# Nanobody mutations against a universal stress protein

The target is a universal stress protein from Actinomycetes.

Target sequence: MTVVVAQLSTPEGREALSTAAAEAVRRHVDLAVVVADTQDPSDADADGLDEVTARVADGGTTLVRHPATGDLAEDLVAVAESTGAELIVIGLRRRSPVGKLILGTNAQRILLDAPCPVLAVKPERP

Starting nanobody, numbered sequentially rather than by an antibody scheme: QVQLVETGGGLVQPGGSLKLSCAASGSISKDFVLGWYRQAPGKQRELVATMFRHVLLDSEDSVKGRFTISRDNAKNTVYLQMNSLKPEDTAVYYCNAHRLGSGGEDYWGQGTQVTVSS

Structure prediction before any mutation:
Amino acid sequence: MTVVVAQLSTPEGREALSTAAAEAVRRHVDLAVVVADTQDPSDADADGLDEVTARVADGGTTLVRHPATGDLAEDLVAVAESTGAELIVIGLRRRSPVGKLILGTNAQRILLDAPCPVLAVKPERP
Amino acid sequence: QVQLVETGGGLVQPGGSLKLSCAASGSISKDFVLGWYRQAPGKQRELVATMFRHVLLDSEDSVKGRFTISRDNAKNTVYLQMNSLKPEDTAVYYCNAHRLGSGGEDYWGQGTQVTVSS
């Protein structure tokens, strides 16, 4: 059983990763991370996961990396299915000019297709 | 296809509570994002809370812990429970239903006035 999240370099992506790590520790399950933006798979230090890995390890759980295949929504759903995920965490960033929430294509597909509950978070205001 | 009608607004003292209802005519499937928005005089409309199925998607920071969005699928109705009301919550409250996926259908109610005044 896992909590699943994507590694993204956006503010909402960082918020989702931090929240997912806290949830995995609280639930005593592994953190499954889809590494969406890696240019060199052999450079584990470059993905920015060292701090989160240490944090979940200090909490008694493990971060497990899963490679991206180019379709983030499909990747997250597939990892959630294969690992028996309890939760998927996603980040939200957009509102319309009139304050209405606009969901990107990946967020919509994840919400529609997720095999488990989805927790949506947004970054702290800058 | 879908008409939304808000009820439950009114005048309330600070610290009071109201529960808004949004009745839908027509089917709201499980694929709709449901939400409440508000517009105070002279201001732009702002998001209050949105949900998808049973998941809170977004909520305005100033209402967190005070307002709760919910739904009753059997009654085809969306609710907003508003507690610890403040004068700055005074606004017209609008219900919104937005279908995810292809087409992106988007429906708005006519609004209900909430006034918080001592």

Nothing here comes from measurement: every structure and every effect on binding is predicted.

## 1. Leu57 to Ile and Asp106 to Gln

When Leu57 to Ile and Asp106 to Gln enter the starting nanobody, the initial reference, predicted binding declines. In the reference, Leu57 in CDR2 rests against target Leu101 and Leu111, while Asp106 in CDR3 forms a salt bridge with target Lys100. The variant cannot be placed reliably, so explanations are inferences: isoleucine branches nearer the backbone, and glutamine lacks the bridging charge.

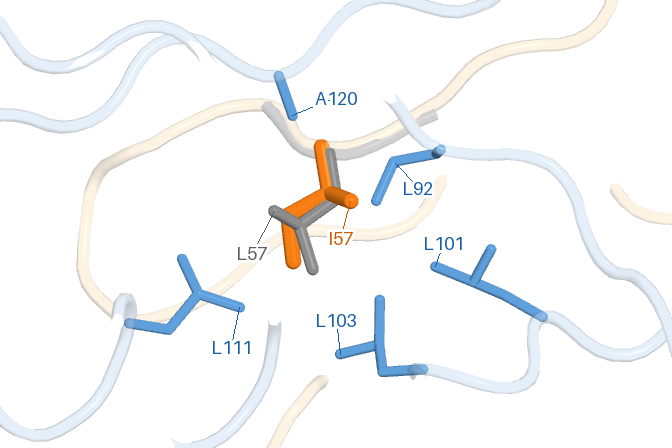
Leu57 to Ile, overlaid on the reference pose, with the old side chain gray, the new orange, and target residues including Leu101 and Leu111 blue. Only one of the repeated predictions is pictured each time, with dashes for its possible hydrogen bonds; the description keeps to bonds found in a majority of the models.

## 2. Ser59 to Asp and Asp106 to Tyr

The variant with Ser59 to Asp and Asp106 to Tyr is expected to lose affinity. Binder Ser59 in CDR2 only grazes target Arg95 and Lys122. An acid might suit those basic neighbors, but tyrosine gives up the salt bridge to target Lys100. The new contacts are too uncertain to separate these effects.

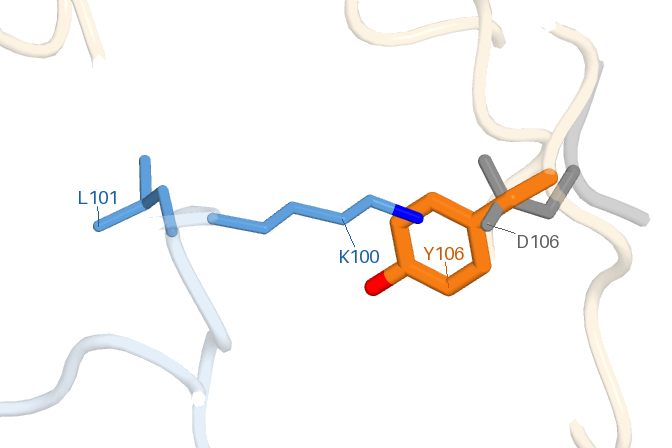
Asp106 to Tyr, overlaid on the reference pose beside target Lys100 and Leu101.

## 3. Arg53 to Lys and His98 to Asp

Arg53 to Lys with His98 to Asp yields a binder predicted to grip less firmly than the reference. Binder Arg53 in CDR2 brushes target Leu111 and Leu112, and His98 in CDR3 lies against target Lys100. Aspartate could in principle pair with that lysine, but no dependable arrangement emerges to support this.

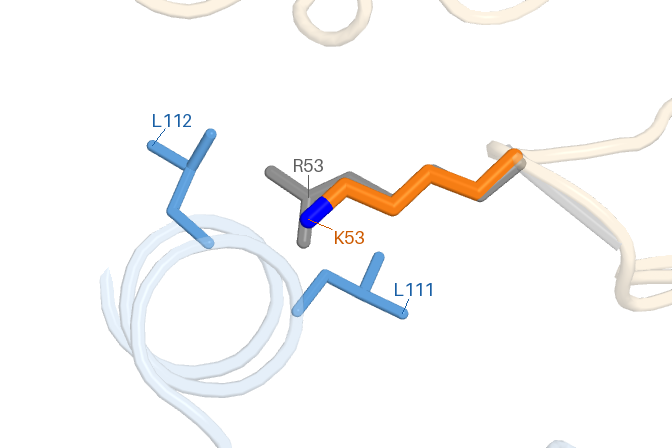
Arg53 to Lys, overlaid on the reference pose beside target Leu111 and Leu112.

## 4. Leu100 to Met and Gly101 to Arg

Adding Leu100 to Met and Gly101 to Arg is predicted to weaken binding. In the reference CDR3, Leu100 nestles among target Leu103, Gln108, Leu111 and Leu112, and the binder's Gly101 backbone hydrogen-bonds to that glutamine. The variant's placement is unresolved. Methionine may fit less snugly, or arginine may restrict a loop that needs glycine's flexibility.

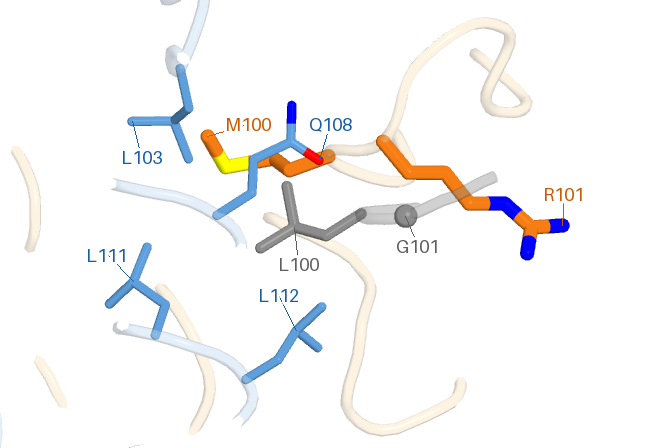
Leu100 to Met and Gly101 to Arg, overlaid on the reference pose near target Leu103, Gln108, Leu111 and Leu112.

## 5. Val55 to Leu and His98 to Trp

Val55 to Leu with His98 to Trp impairs modelled binding. Binder Val55 in CDR2 originally meets target Val118, and binder His98 meets target Lys100. Both replacements are larger and may crowd these partners, although their contacts cannot be assigned with confidence.

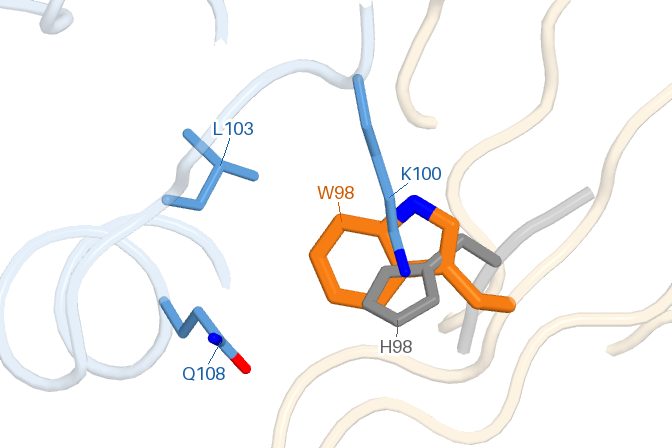
His98 to Trp with target Lys100, Leu103 and Gln108.

## 6. Phe52 to Tyr and Leu100 to Arg

Predicted binding after Phe52 to Tyr and Leu100 to Arg is worse than the reference's. Binder Phe52 in CDR2 and binder Leu100 both press on target Leu111. The variant finds no convincing position, plausibly because a hydroxyl and a charge are costly to bury against leucines.

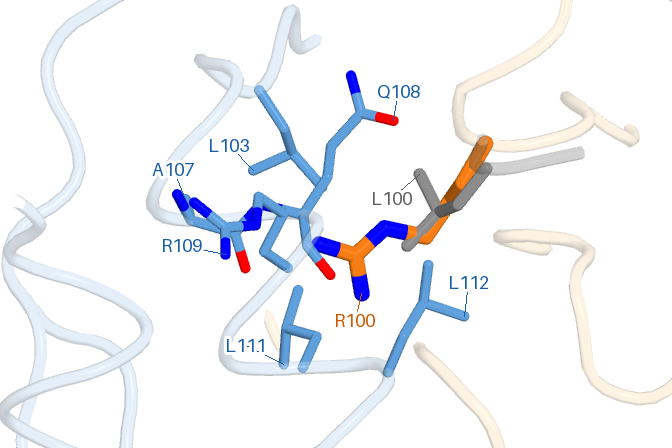
Leu100 to Arg, overlaid on the reference pose near target Gln108, Arg109, Leu111 and Leu112.

## 7. Asp31 to Gly and Ser59 to Asp

When Asp31 to Gly and Ser59 to Asp are introduced, computed binding declines. Binder Asp31 in CDR1 leans on target Leu112, and glycine removes that side chain. The model leaves open whether binder Asp59 reaches target Arg95 or Lys122. Both variants containing it fare worse, but neither isolates it.

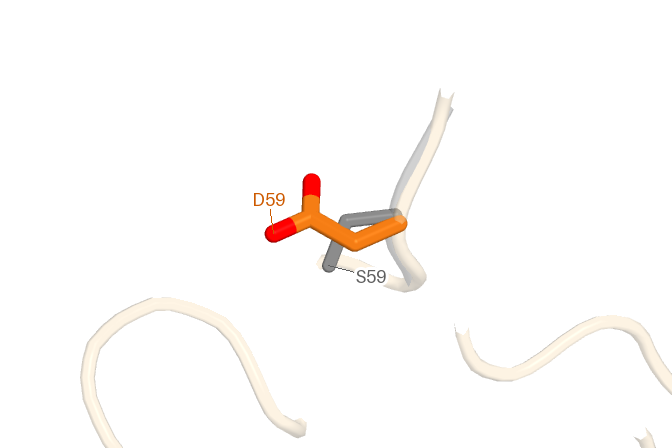
Ser59 to Asp, overlaid on the reference pose, with no target residue near enough to draw.

## 8. Leu56 to Phe and Leu100 to Phe

The variant with Leu56 to Phe and Leu100 to Phe is predicted to lose affinity. Binder Leu56 in CDR2 merely skims target Ala120, whereas binder Leu100 sits against the target helix bearing Leu111 and Leu112. The new geometry is uncertain, but rigid rings may fit poorly despite being hydrophobic.

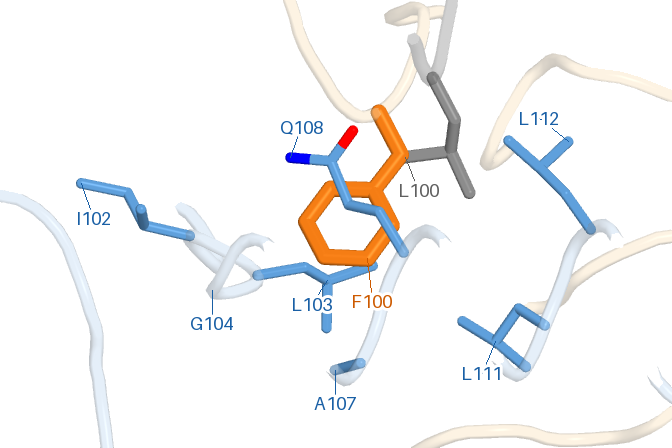
Leu100 to Phe, overlaid on the reference pose near target Leu103, Gln108, Leu111 and Leu112.

## 9. Arg53 to Lys and Leu100 to Val

Arg53 to Lys with Leu100 to Val yields a binder expected to hold less firmly, so the starting design remains the reference. No reliable complex emerges. Valine may be too short to span the target's Leu103 and helix, while lysine offers fewer hydrogen-bonding options than arginine.

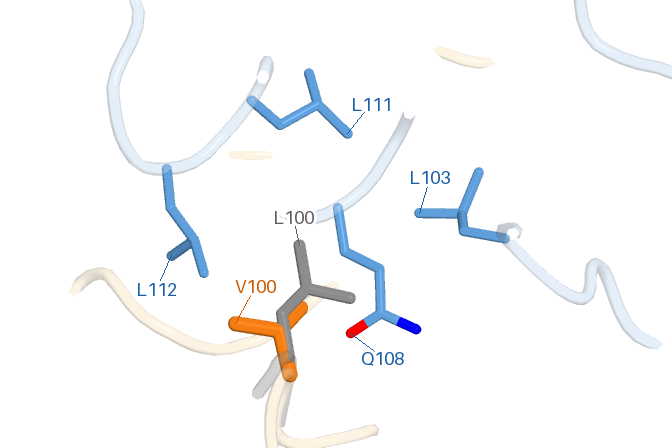
Leu100 to Val, overlaid on the reference pose near target Leu103, Gln108, Leu111 and Leu112.

## 10. Lys30 to Ser and His98 to Met

Adding Lys30 to Ser and His98 to Met makes predicted binding much tighter, and this variant becomes the reference. Binder position 30 in CDR1 has no lasting target contact before or after. Binder position 98 shifts from target Lys100 to target Leu103, a natural partner for flexible, nonpolar methionine. This suggests a hydrophobic benefit, though serine could contribute indirectly.

Elsewhere, binder Thr50 gains contact with target Leu101 as binder Leu57 loses it. Binder Leu100 releases target Leu103, and binder Asp61 loses its salt bridge to target Arg125.

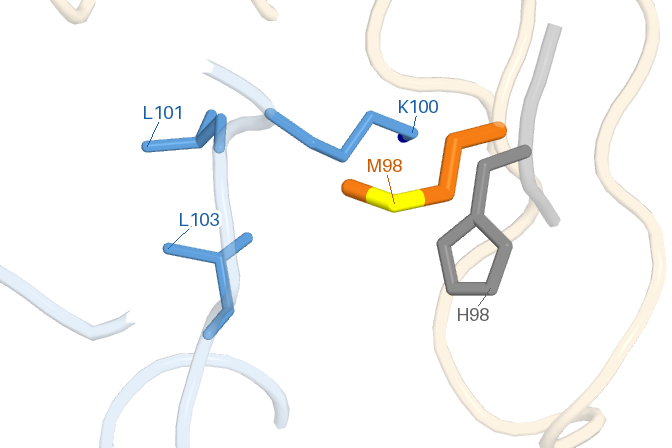
His98 to Met with target Lys100, Leu101 and Leu103.

## 11. Asp31 to Met and Phe52 to Lys

Asp31 to Met with Phe52 to Lys severely impairs predicted binding relative to the new reference. The original residues lie against target Leu112 and Leu111, respectively. The variant has no trustworthy placement; putting a charge where an aromatic ring covers leucine is one likely cost.

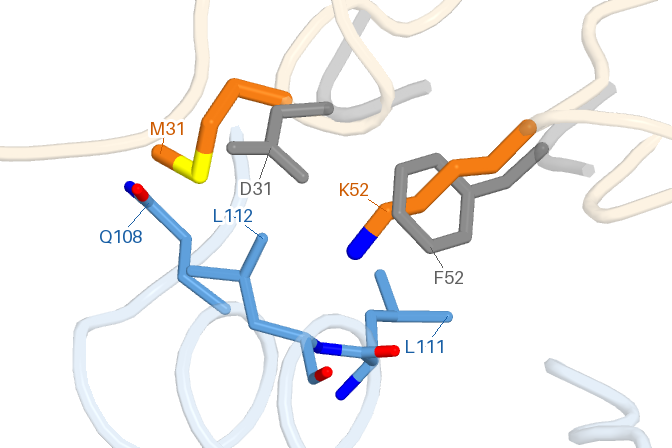
Phe52 to Lys and Asp31 to Met, overlaid on the reference pose near target Gln108, Leu111 and Leu112.

## 12. Phe52 to Pro and Leu100 to Phe

Modelled binding after Phe52 to Pro and Leu100 to Phe is far worse than the reference's. Both mutations alter residues covering target Leu111, and the resulting contacts are unclear. Proline removes the aromatic surface and may distort CDR2, while phenylalanine may again crowd the target helix.

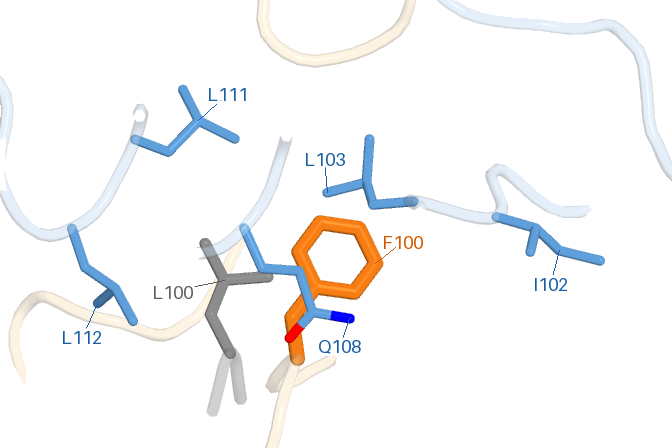
Leu100 to Phe, overlaid on the reference pose near target Gln108, Leu111 and Leu112.

## 13. His54 to Gly and Val55 to Thr

When His54 to Gly and Val55 to Thr enter CDR2, predicted binding improves greatly, and both join Ser30 and Met98 in the reference. Binder position 54 makes no persistent contact in either form, and threonine rests on target Pro117 just as valine does in the preceding reference. Binder Glu60 gains a salt bridge to target Arg125.

The local contacts do not explain so large a gain. Glycine may ease the loop's turn, or threonine may suit a partly exposed site.

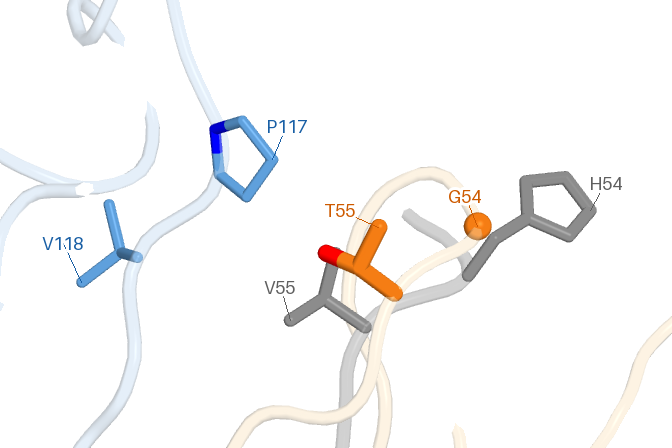
Val55 to Thr and His54 to Gly with target Pro117 and Val118.

## 14. Val33 to Ile and Leu57 to Val

The variant with Val33 to Ile and Leu57 to Val is expected to lose much of its affinity. Binder position 33 in CDR1 goes from grazing target Leu101 and Leu103 to firm contact with the latter. However, binder Leu57 fits against target Leu111, Val118 and Ala120, sharing a backbone hydrogen bond with that alanine, whereas valine only brushes target Leu92 and Ala120. Losing this anchor on the target strand probably outweighs the added contact.

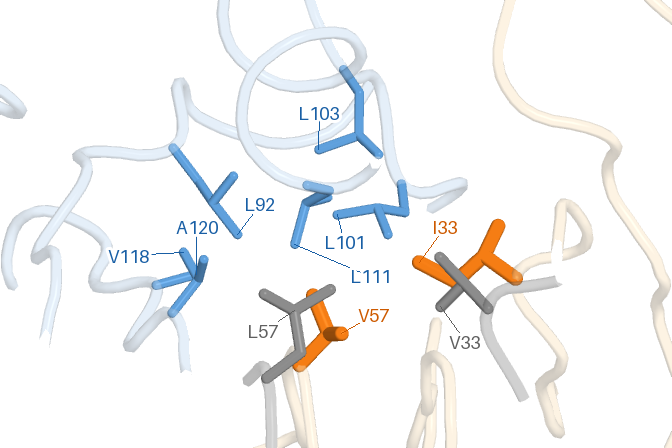
Leu57 to Val and Val33 to Ile with target Leu103, Leu111, Val118 and Ala120.

## 15. Leu56 to Phe and Gly101 to Phe

Leu56 to Phe with Gly101 to Phe yields a binder predicted to grip far less firmly. In the reference, Leu56 lightly touches target Val118 and Leu119, and binder Gly101 bonds through its backbone to target Gln108. A ring replacing glycine could disrupt that bond, but the variant's position is too uncertain to tell.

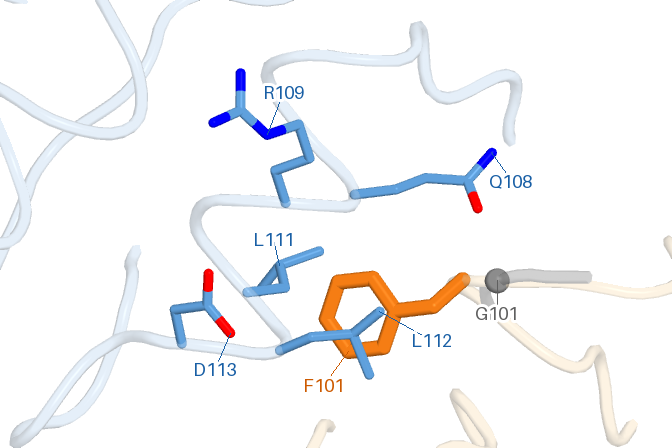
Gly101 to Phe, overlaid on the reference pose near target Gln108, Arg109 and Leu112.

## 16. Arg53 to Lys and Met98 to His

Adding Arg53 to Lys and Met98 to His is predicted to make binding much weaker. In the reference, Arg53 hydrogen-bonds to the backbone of target Leu112; lysine keeps only glancing contact. Binder Met98 skims target Lys100, Leu101 and Leu103, while histidine has no stable partner. Binder Asp31 and Thr50 also lose hold of target Leu112 and Leu101, respectively. This fits a role for methionine in variant 10, though neither mutation is isolated.

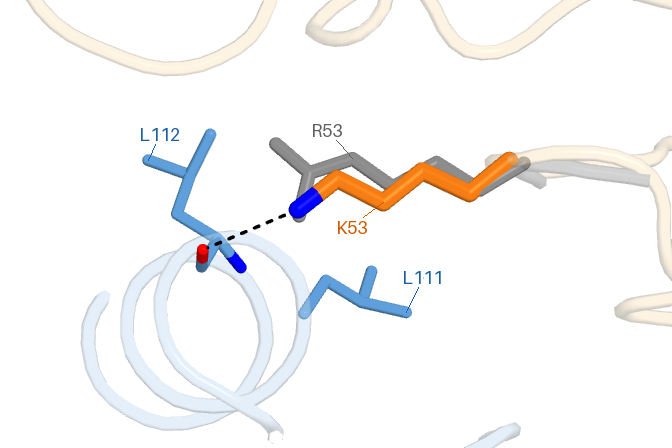
Arg53 to Lys with target Leu111 and Leu112.

## What the target favors

The best design is variant 13, carrying Lys30 to Ser, His54 to Gly, Val55 to Thr and His98 to Met. Its predicted binding is far better than the starting design's, with moderate confidence in the interface.

Final sequence: QVQLVETGGGLVQPGGSLKLSCAASGSISSDFVLGWYRQAPGKQRELVATMFRGTLLDSEDSVKGRFTISRDNAKNTVYLQMNSLKPEDTAVYYCNAMRLGSGGEDYWGQGTQVTVSS

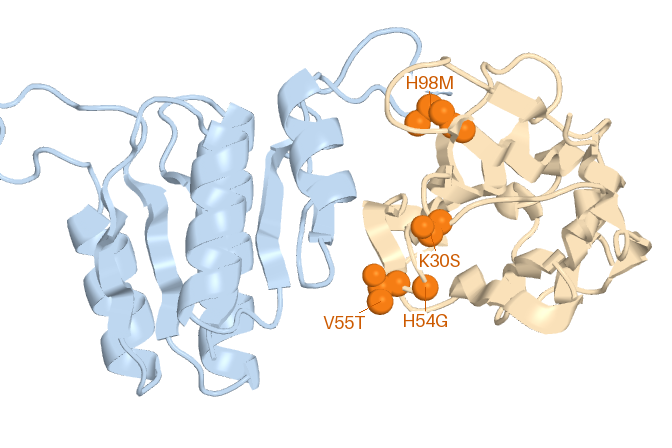
The final complex, with the target pale blue, the binder pale orange and mutated side chains as orange spheres.

The predictions favor closely fitted hydrophobic side chains around target Leu111: binder Phe52, Leu100 and Leu57, the last also pairing with the target strand. Binder Asp31, Arg53 and Gly101 add contacts along the helix. Binder Tyr37, Arg45, Leu47, Thr50 and Trp108, all left unmutated, hold the target loop from Gly99 to Leu101. The binder's acidic Asp58, Glu60 and Asp106 meet target Lys122, Arg125 and Lys100, respectively.

Around this core, the predictions favor binder Ser30 with Met98, and Gly54 with Thr55. They disfavor variants that place beta-branched residues at binder position 57, replace Phe52 or Leu100, enlarge Gly101, swap Arg53 for lysine or neutralize Asp106. Because every mutation comes paired with another, each single-position preference remains an inference.